A minibinder against a Thermococcaceae DUF2202 domain-containing protein

Target sequence: MDMVLQLIEKYNLTDPVEGKGIGEFSNPEIQALYNQLVARGEESEIEALKVGALIEEIDIKDLEEWLSKVDNEDIKIVFENLMEGSKNHLRAFTKVLANNYGVKYSPQVLSEEEYQSIVGN

Starting binder: MSEERKELLRIGIEYAIAETLRVRDRIRDLDDGDDDEIEEALELAIKARRIMDRVIEKLEEEEQ

The predicted pose of the binder on its target:
Amino acid sequence: MDMVLQLIEKYNLTDPVEGKGIGEFSNPEIQALYNQLVARGEESEIEALKVGALIEEIDIKDLEEWLSKVDNEDIKIVFENLMEGSKNHLRAFTKVLANNYGVKYSPQVLSEEEYQSIVGN
Amino acid sequence: MSEERKELLRIGIEYAIAETLRVRDRIRDLDDGDDDEIEEALELAIKARRIMDRVIEKLEEEEQ
């Protein structure tokens, strides 16, 4: 329990602009997505790992779109670093699913070709 | 596996979802011509990524 709280305090990960707590969003579409994903992840460890992988797929797709629109080279470098981190996380979640639970993850956001180029299957 | 691993996964994923969706929410609200607001949203994304890094690091350590 308190390990995750220690991480939050160490990195100060709140929304400083709106002052909202964790998981509170003004956008109803984002709020609904958050609620749905959290509920799914509470069903089992396997589902939690799948939700983690799904979130990384969403990040990768969003970052690809944002990279195509951004003209600032310094911002592009940050987006590229974030995308590589999301790819690393996707590889980690899918590896745990396969090795610990015998579950083969199938991409839900990325194309099959793009997914295989990241995880190597 | 362990009860601690289950609790870490459940709570850590919840926080990672929240911070990831916070970034998506902030960037989707920005016009493409305002680089300063995009940089602020990216700083939030970097912080959120560090939480996920730590969750994964702990999951991989307990695997061994």

The site is a largely helical, hydrophobic surface with charged patches. The 64-residue binder lays its first helix against target Tyr34, Leu37 and Ile55, and its second along target Ile75, Leu82 and Phe93. All structures and binding changes here are computed, not measured. Substituted residues always belong to the binder, and each variant is compared with the baseline, the best design so far.

The first variant puts glycine in place of Leu44, which has no steady target contact. Incorporating it is predicted to leave affinity about the same. Glycine finds no partner either, so there is probably little to lose.

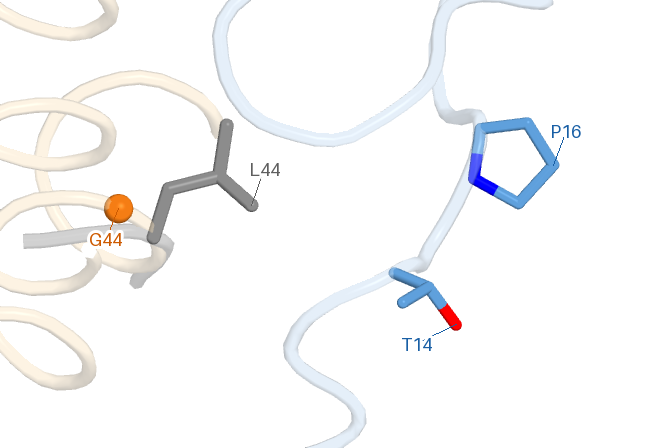
Glycine (orange) in place of Leu44 (gray), with target Thr14 and Pro16 (blue). In every panel, a dashed line is a polar contact in that particular model; the description keeps to bonds found in a majority of the models.

Next come isoleucine in place of Arg54, which touches target Leu7, and leucine in place of Glu63, which hydrogen-bonds to target Asn100. The computed effect is neutral. Isoleucine meets target Tyr11, while leucine stays against Asn100 without the hydrogen bond, suggesting that bond is dispensable.

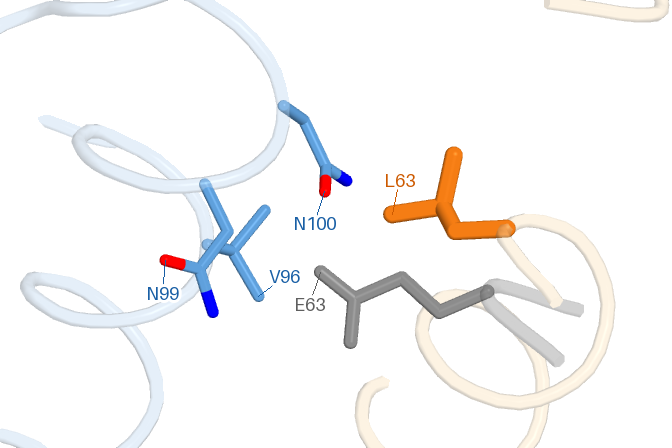
Leucine in place of Glu63, with target Val96, Asn99 and Asn100.

Phenylalanine goes in place of Leu42, which rests on target Val78 and Phe79. With this substitution, predicted binding weakens. No reliable pose emerges, though the ring may be too bulky for the space leucine fills.

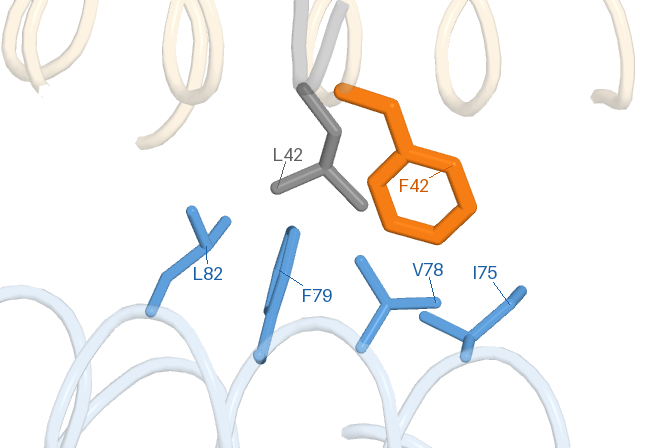
Phenylalanine in place of Leu42, with target Ile75, Val78, Phe79 and Leu82.

Phenylalanine in place of Ile13, which contacts target Phe93, accompanies tryptophan in place of Arg50, which contacts target Tyr11. In this variant, modelled recognition is poorer than in the baseline. The complex is uncertain, and either large ring could be crowding it.

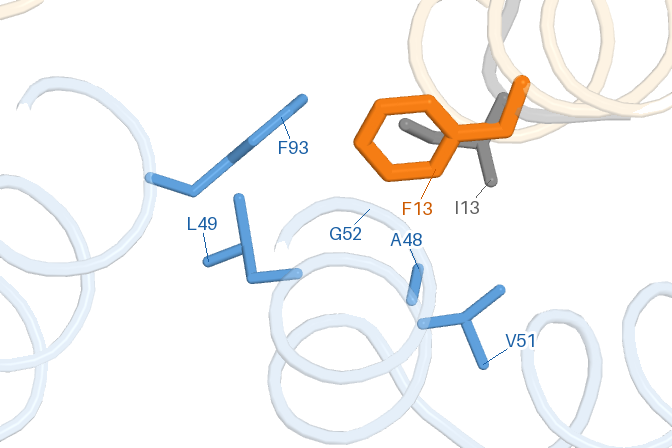
Phenylalanine in place of Ile13, with target Ala48, Leu49 and Phe93.

On the second helix, tryptophan goes in place of Ala48, which lacks a steady partner, and tyrosine in place of Ile56, which sits against target His89, Ala92 and Phe93. Predicted affinity goes down. Neither ring can be placed with confidence, so overpacking is only a guess.

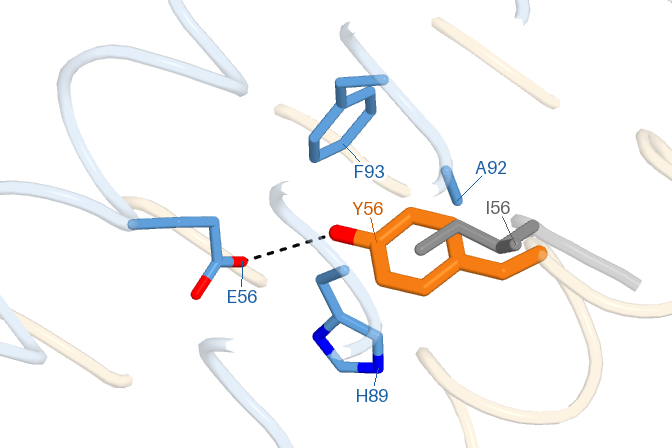
Tyrosine in place of Ile56, with target His89, Ala92 and Phe93.

Lysine in place of Leu9, which lies on target Ala48 and Leu49, comes with arginine in place of Glu40, which grazes target Val17. Incorporating both is expected to reduce affinity sharply. The pose is unresolved. A charge on that nonpolar patch is a plausible cause, but the arginine may contribute.

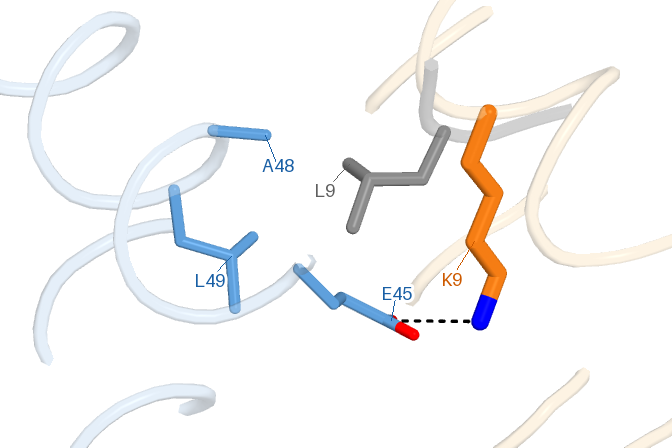
Lysine in place of Leu9, with target Glu45, Ala48 and Leu49.

Leucine goes in place of Glu7, which touches target Met1. The prediction shows essentially no effect. Leucine meets target Val4 instead, apparently trading one peripheral contact for another.

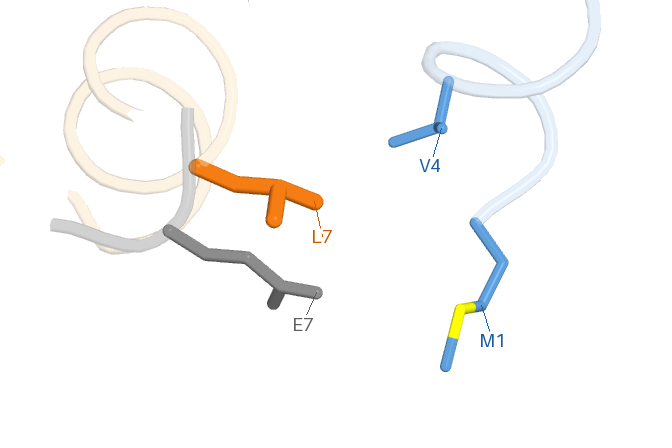
Leucine in place of Glu7, with target Met1 and Val4.

In the loop between the binder's helices, proline goes in place of Asp32, which makes no consistent target contact. With proline, predicted binding improves, and this becomes the baseline. The ring settles against target Trp66 and Lys69, while binder Thr20 gains contact with target Asp59. Proline suits an aromatic face and may also stiffen the loop.

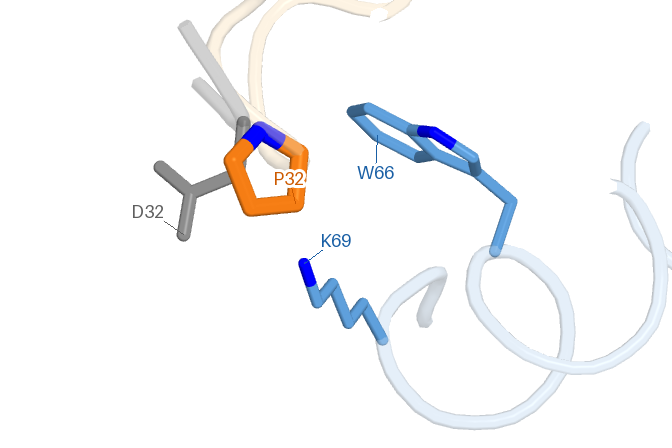
Proline in place of Asp32, with target Trp66 and Lys69.

Histidine in place of Arg22 is paired with leucine in place of Arg24. Arg22 touches target Phe25 and hydrogen-bonds to the target backbone at Gly21 and Glu24; Arg24 forms a salt bridge with target Asp62. Modelled recognition is poorer than in the baseline. Histidine keeps Phe25 and bonds to the backbone of target Ile22, while leucine meets Asp62 with no charge to offer. The lost bridge is a likely cost, though not tested alone.

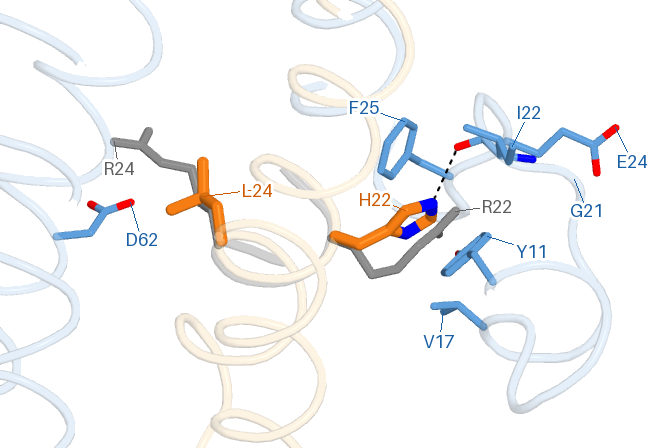
Histidine in place of Arg22 and leucine in place of Arg24, with target Ile22, Phe25 and Asp62.

Aspartate goes in place of Glu39, which contacts target Ile75, and valine in place of Ile46, which brushes target Leu82. Predicted affinity is flat. Both shorter side chains lose touch with the target, perhaps offset by new contacts such as binder Arg49 against target Gly85.

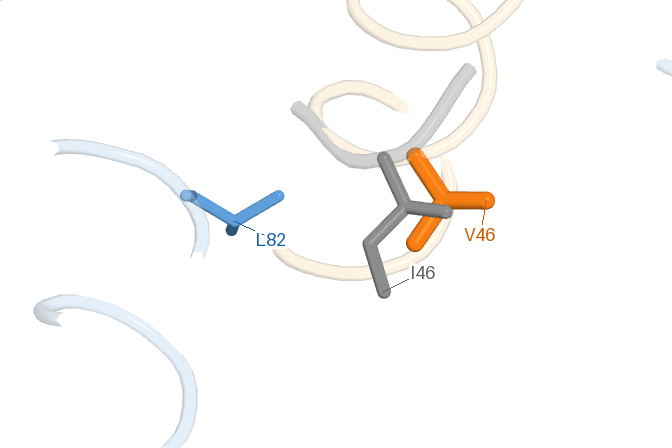
Valine in place of Ile46, with target Leu82.

Leucine in place of Glu19, which grazes target Ile22, accompanies serine in place of Arg49, which touches target Leu82 and hydrogen-bonds to the backbone of target Asn81. Incorporating both is predicted to boost affinity, and they carry forward. Leucine now rests on Ile22, serine only skims target Leu82 and His89, and binder Arg10 gains a salt bridge to target Glu42. A better hydrophobic match at Ile22 could explain the gain, but the two effects cannot be separated.

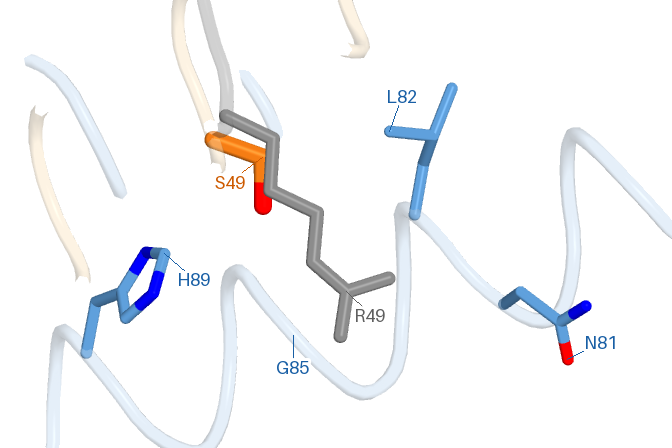
Serine in place of Arg49, with target Asn81, Leu82, Gly85 and His89.

Methionine goes in place of Ala45, which sits on target Leu82, and asparagine in place of Asp53, which hydrogen-bonds to target His89. The computed effect is neutral. Methionine additionally reaches target Leu63, and asparagine keeps the hydrogen bond, which seems not to need a charge.

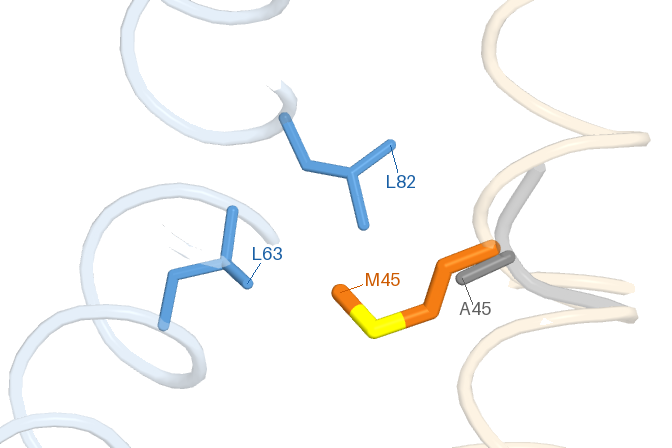
Methionine in place of Ala45, with target Leu63 and Leu82.

Valine in place of Asp25, which touches target Ile30 near the like-charged target Glu18, joins leucine in place of Ile56, against target His89, Ala92 and Phe93. With these, predicted binding holds steady. Valine covers target Phe25 and Ile30, and leucine keeps isoleucine's partners, probably because the two are similar in size and chemistry.

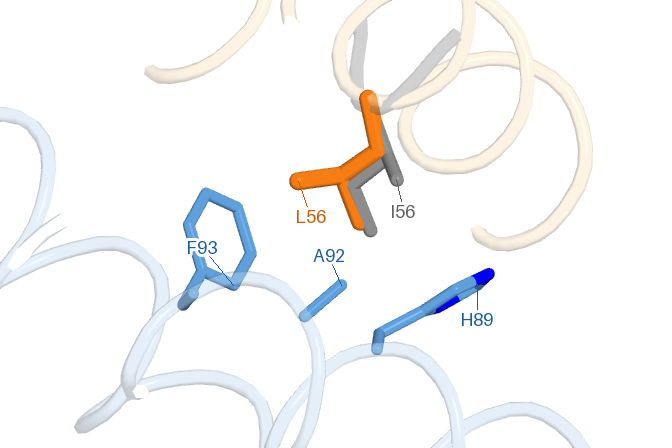
Leucine in place of Ile56, with target His89, Ala92 and Phe93.

Phenylalanine goes in place of Leu8, which contacts target Leu5, and lysine in place of Ala18, which contacts target Ile22 and Tyr34. Modelled recognition about equals the baseline's. Phenylalanine moves to target Val4, and lysine retains only Tyr34. Hydrogen bonds gained and lost elsewhere may roughly cancel.

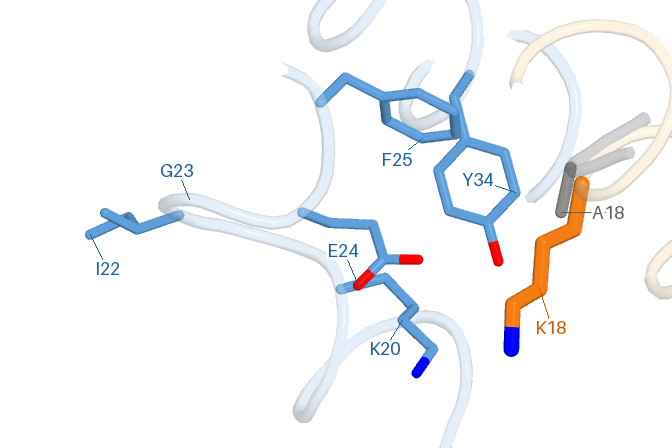
Lysine in place of Ala18, with target Ile22, Phe25 and Tyr34.

Methionine in place of Leu21, nestled against target Phe25, Leu33 and Tyr34, comes with phenylalanine in place of Asp25, beside target Ile30. Predicted affinity goes down. Methionine keeps those partners and adds target Ile30 and Leu37, while phenylalanine hardly reaches Ile30. The contacts do not readily explain the loss.

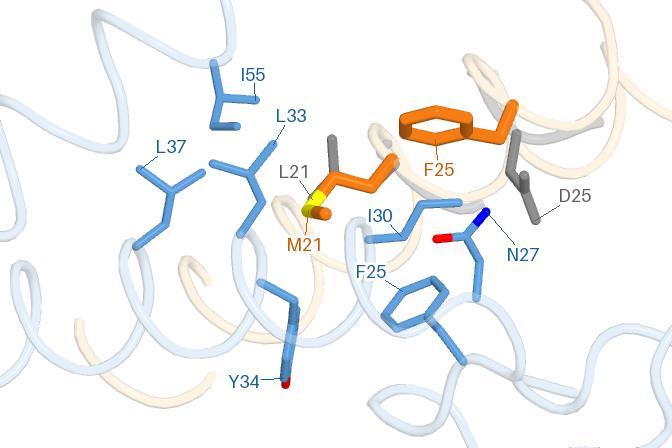
Methionine in place of Leu21 and phenylalanine in place of Asp25, with target Phe25, Ile30, Leu33 and Tyr34.

Proline goes in place of Leu21, at that same patch, and arginine in place of Lys47, which touches target Tyr11. Incorporating both is expected to reduce affinity greatly. There is no dependable pose, but proline this deep in a helix probably disrupts its backbone hydrogen bonding, making it the likelier cause.

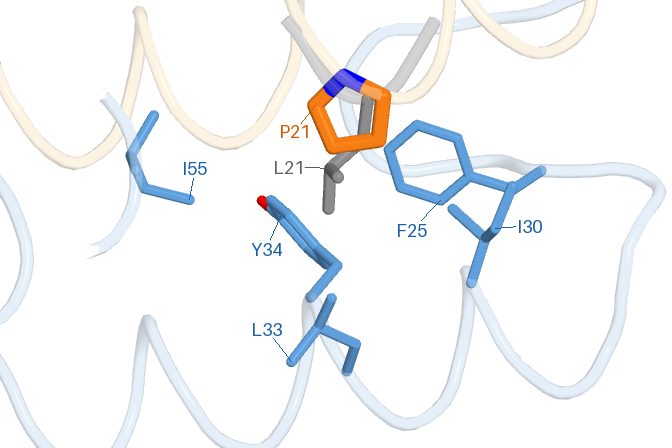
Proline in place of Leu21, with target Phe25, Leu33 and Tyr34.

Glutamate in place of Ala18, against target Ile22 and Tyr34, accompanies threonine in place of Ile51, which brushes target Tyr11. The prediction shows little effect. Glutamate keeps Ile22 and hydrogen-bonds to the backbone of target Gly23, while threonine has no steady partner. Binder position 18 appears to accept either charge.

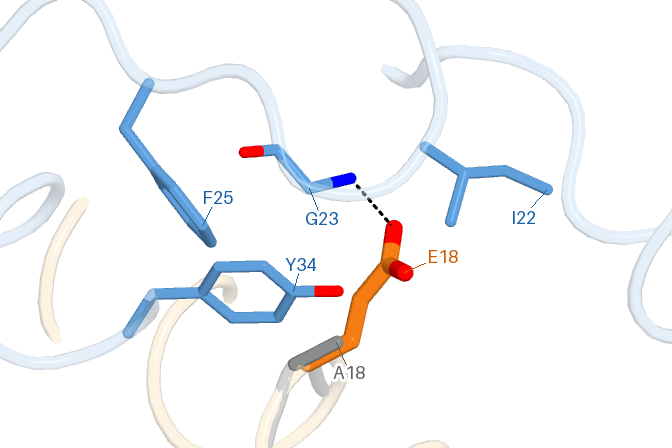
Glutamate in place of Ala18, with target Ile22, Gly23 and Tyr34.

Asparagine goes in place of Ile17, which lies among target Tyr34, Leu37, Val51 and Ile55, and glutamine in place of Arg26, which skims target Val17 and Glu18. With these, predicted binding weakens. Asparagine retains only Ile55, and glutamine still grazes Val17. A polar amide is probably a poor filling for this hydrophobic pocket.

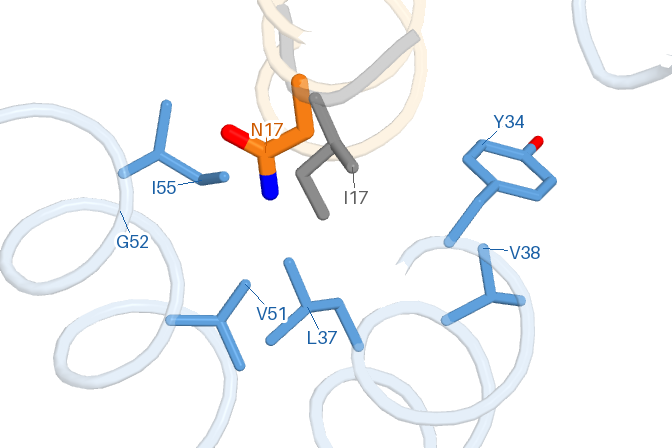
Asparagine in place of Ile17, with target Tyr34, Leu37, Val51 and Ile55.

Proline in place of Glu14 is paired with tyrosine in place of Arg22. Glu14 hydrogen-bonds to target Tyr34, touches target Val38 and lies near the like-charged target Glu42. Arg22 makes salt bridges to target Asp15 and Glu18, besides its backbone bonds and contact with target Phe25. Modelled recognition improves over the baseline, and both are kept. The pose shifts: proline fits against target Tyr34, Leu37, Val38 and Ala48, tyrosine meets target Val17, and binder Arg10 moves its salt bridge to target Glu45. Added nonpolar contact and relief of repulsion may outweigh the lost polar bonds, though neither substitution is tested alone.

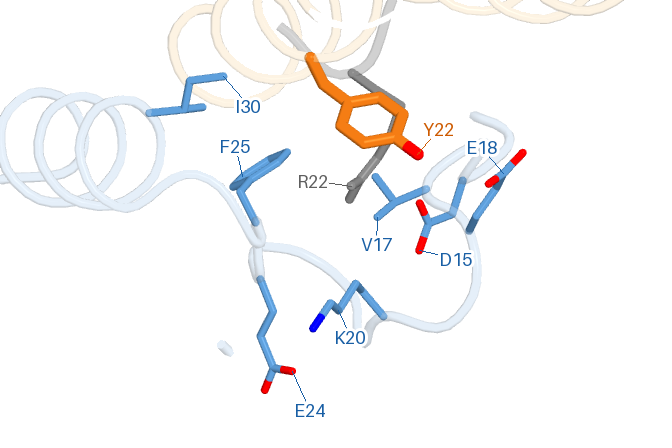
Tyrosine in place of Arg22, with target Asp15, Val17, Glu18 and Phe25.

The best design carries Pro14, Leu19, Tyr22, Pro32 and Ser49. It is predicted to bind far better than the start, with a confidently modelled interface.

Final binder: MSEERKELLRIGIPYAIALTLYVRDRIRDLDPGDDDEIEEALELAIKASRIMDRVIEKLEEEEQ

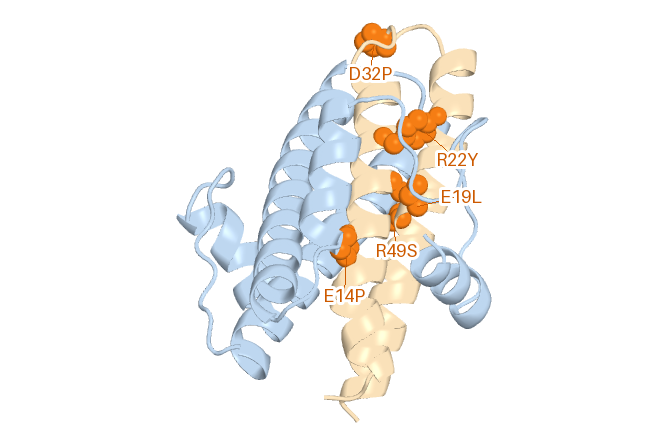
The final complex, with the target pale blue, the binder pale orange and side chains that differ from the start as orange spheres.

The predictions favor compact nonpolar side chains along both binder helices. On the first, Leu9 and Ile13 cover target Leu49, Ala48 and Phe93, while Pro14, Ile17 and Leu21 fill the surface around target Ile30, Tyr34, Leu37, Val51 and Ile55. Binder Leu19 and Tyr22 end up on target Pro16 and Val17. On the second helix, leucine suits position 42, against target Val78 and Phe79, and isoleucine or leucine suits position 56, against target Phe93. Proline at binder position 32, beside target Trp66, is the only predicted gain traced to a single substitution.

Around this core, the predictions favor arginines at binder positions 10 and 24, facing target Glu45 and the Asp59 and Asp62 pair, and a hydrogen-bonding residue at 53 for target His89. They disfavor phenylalanine at binder position 42. Less certainly, since the evidence comes from paired substitutions, they argue against aromatic rings at 13 and 56, a charge at 9, a polar residue at 17, methionine or proline at 21, and losing the charge at 24.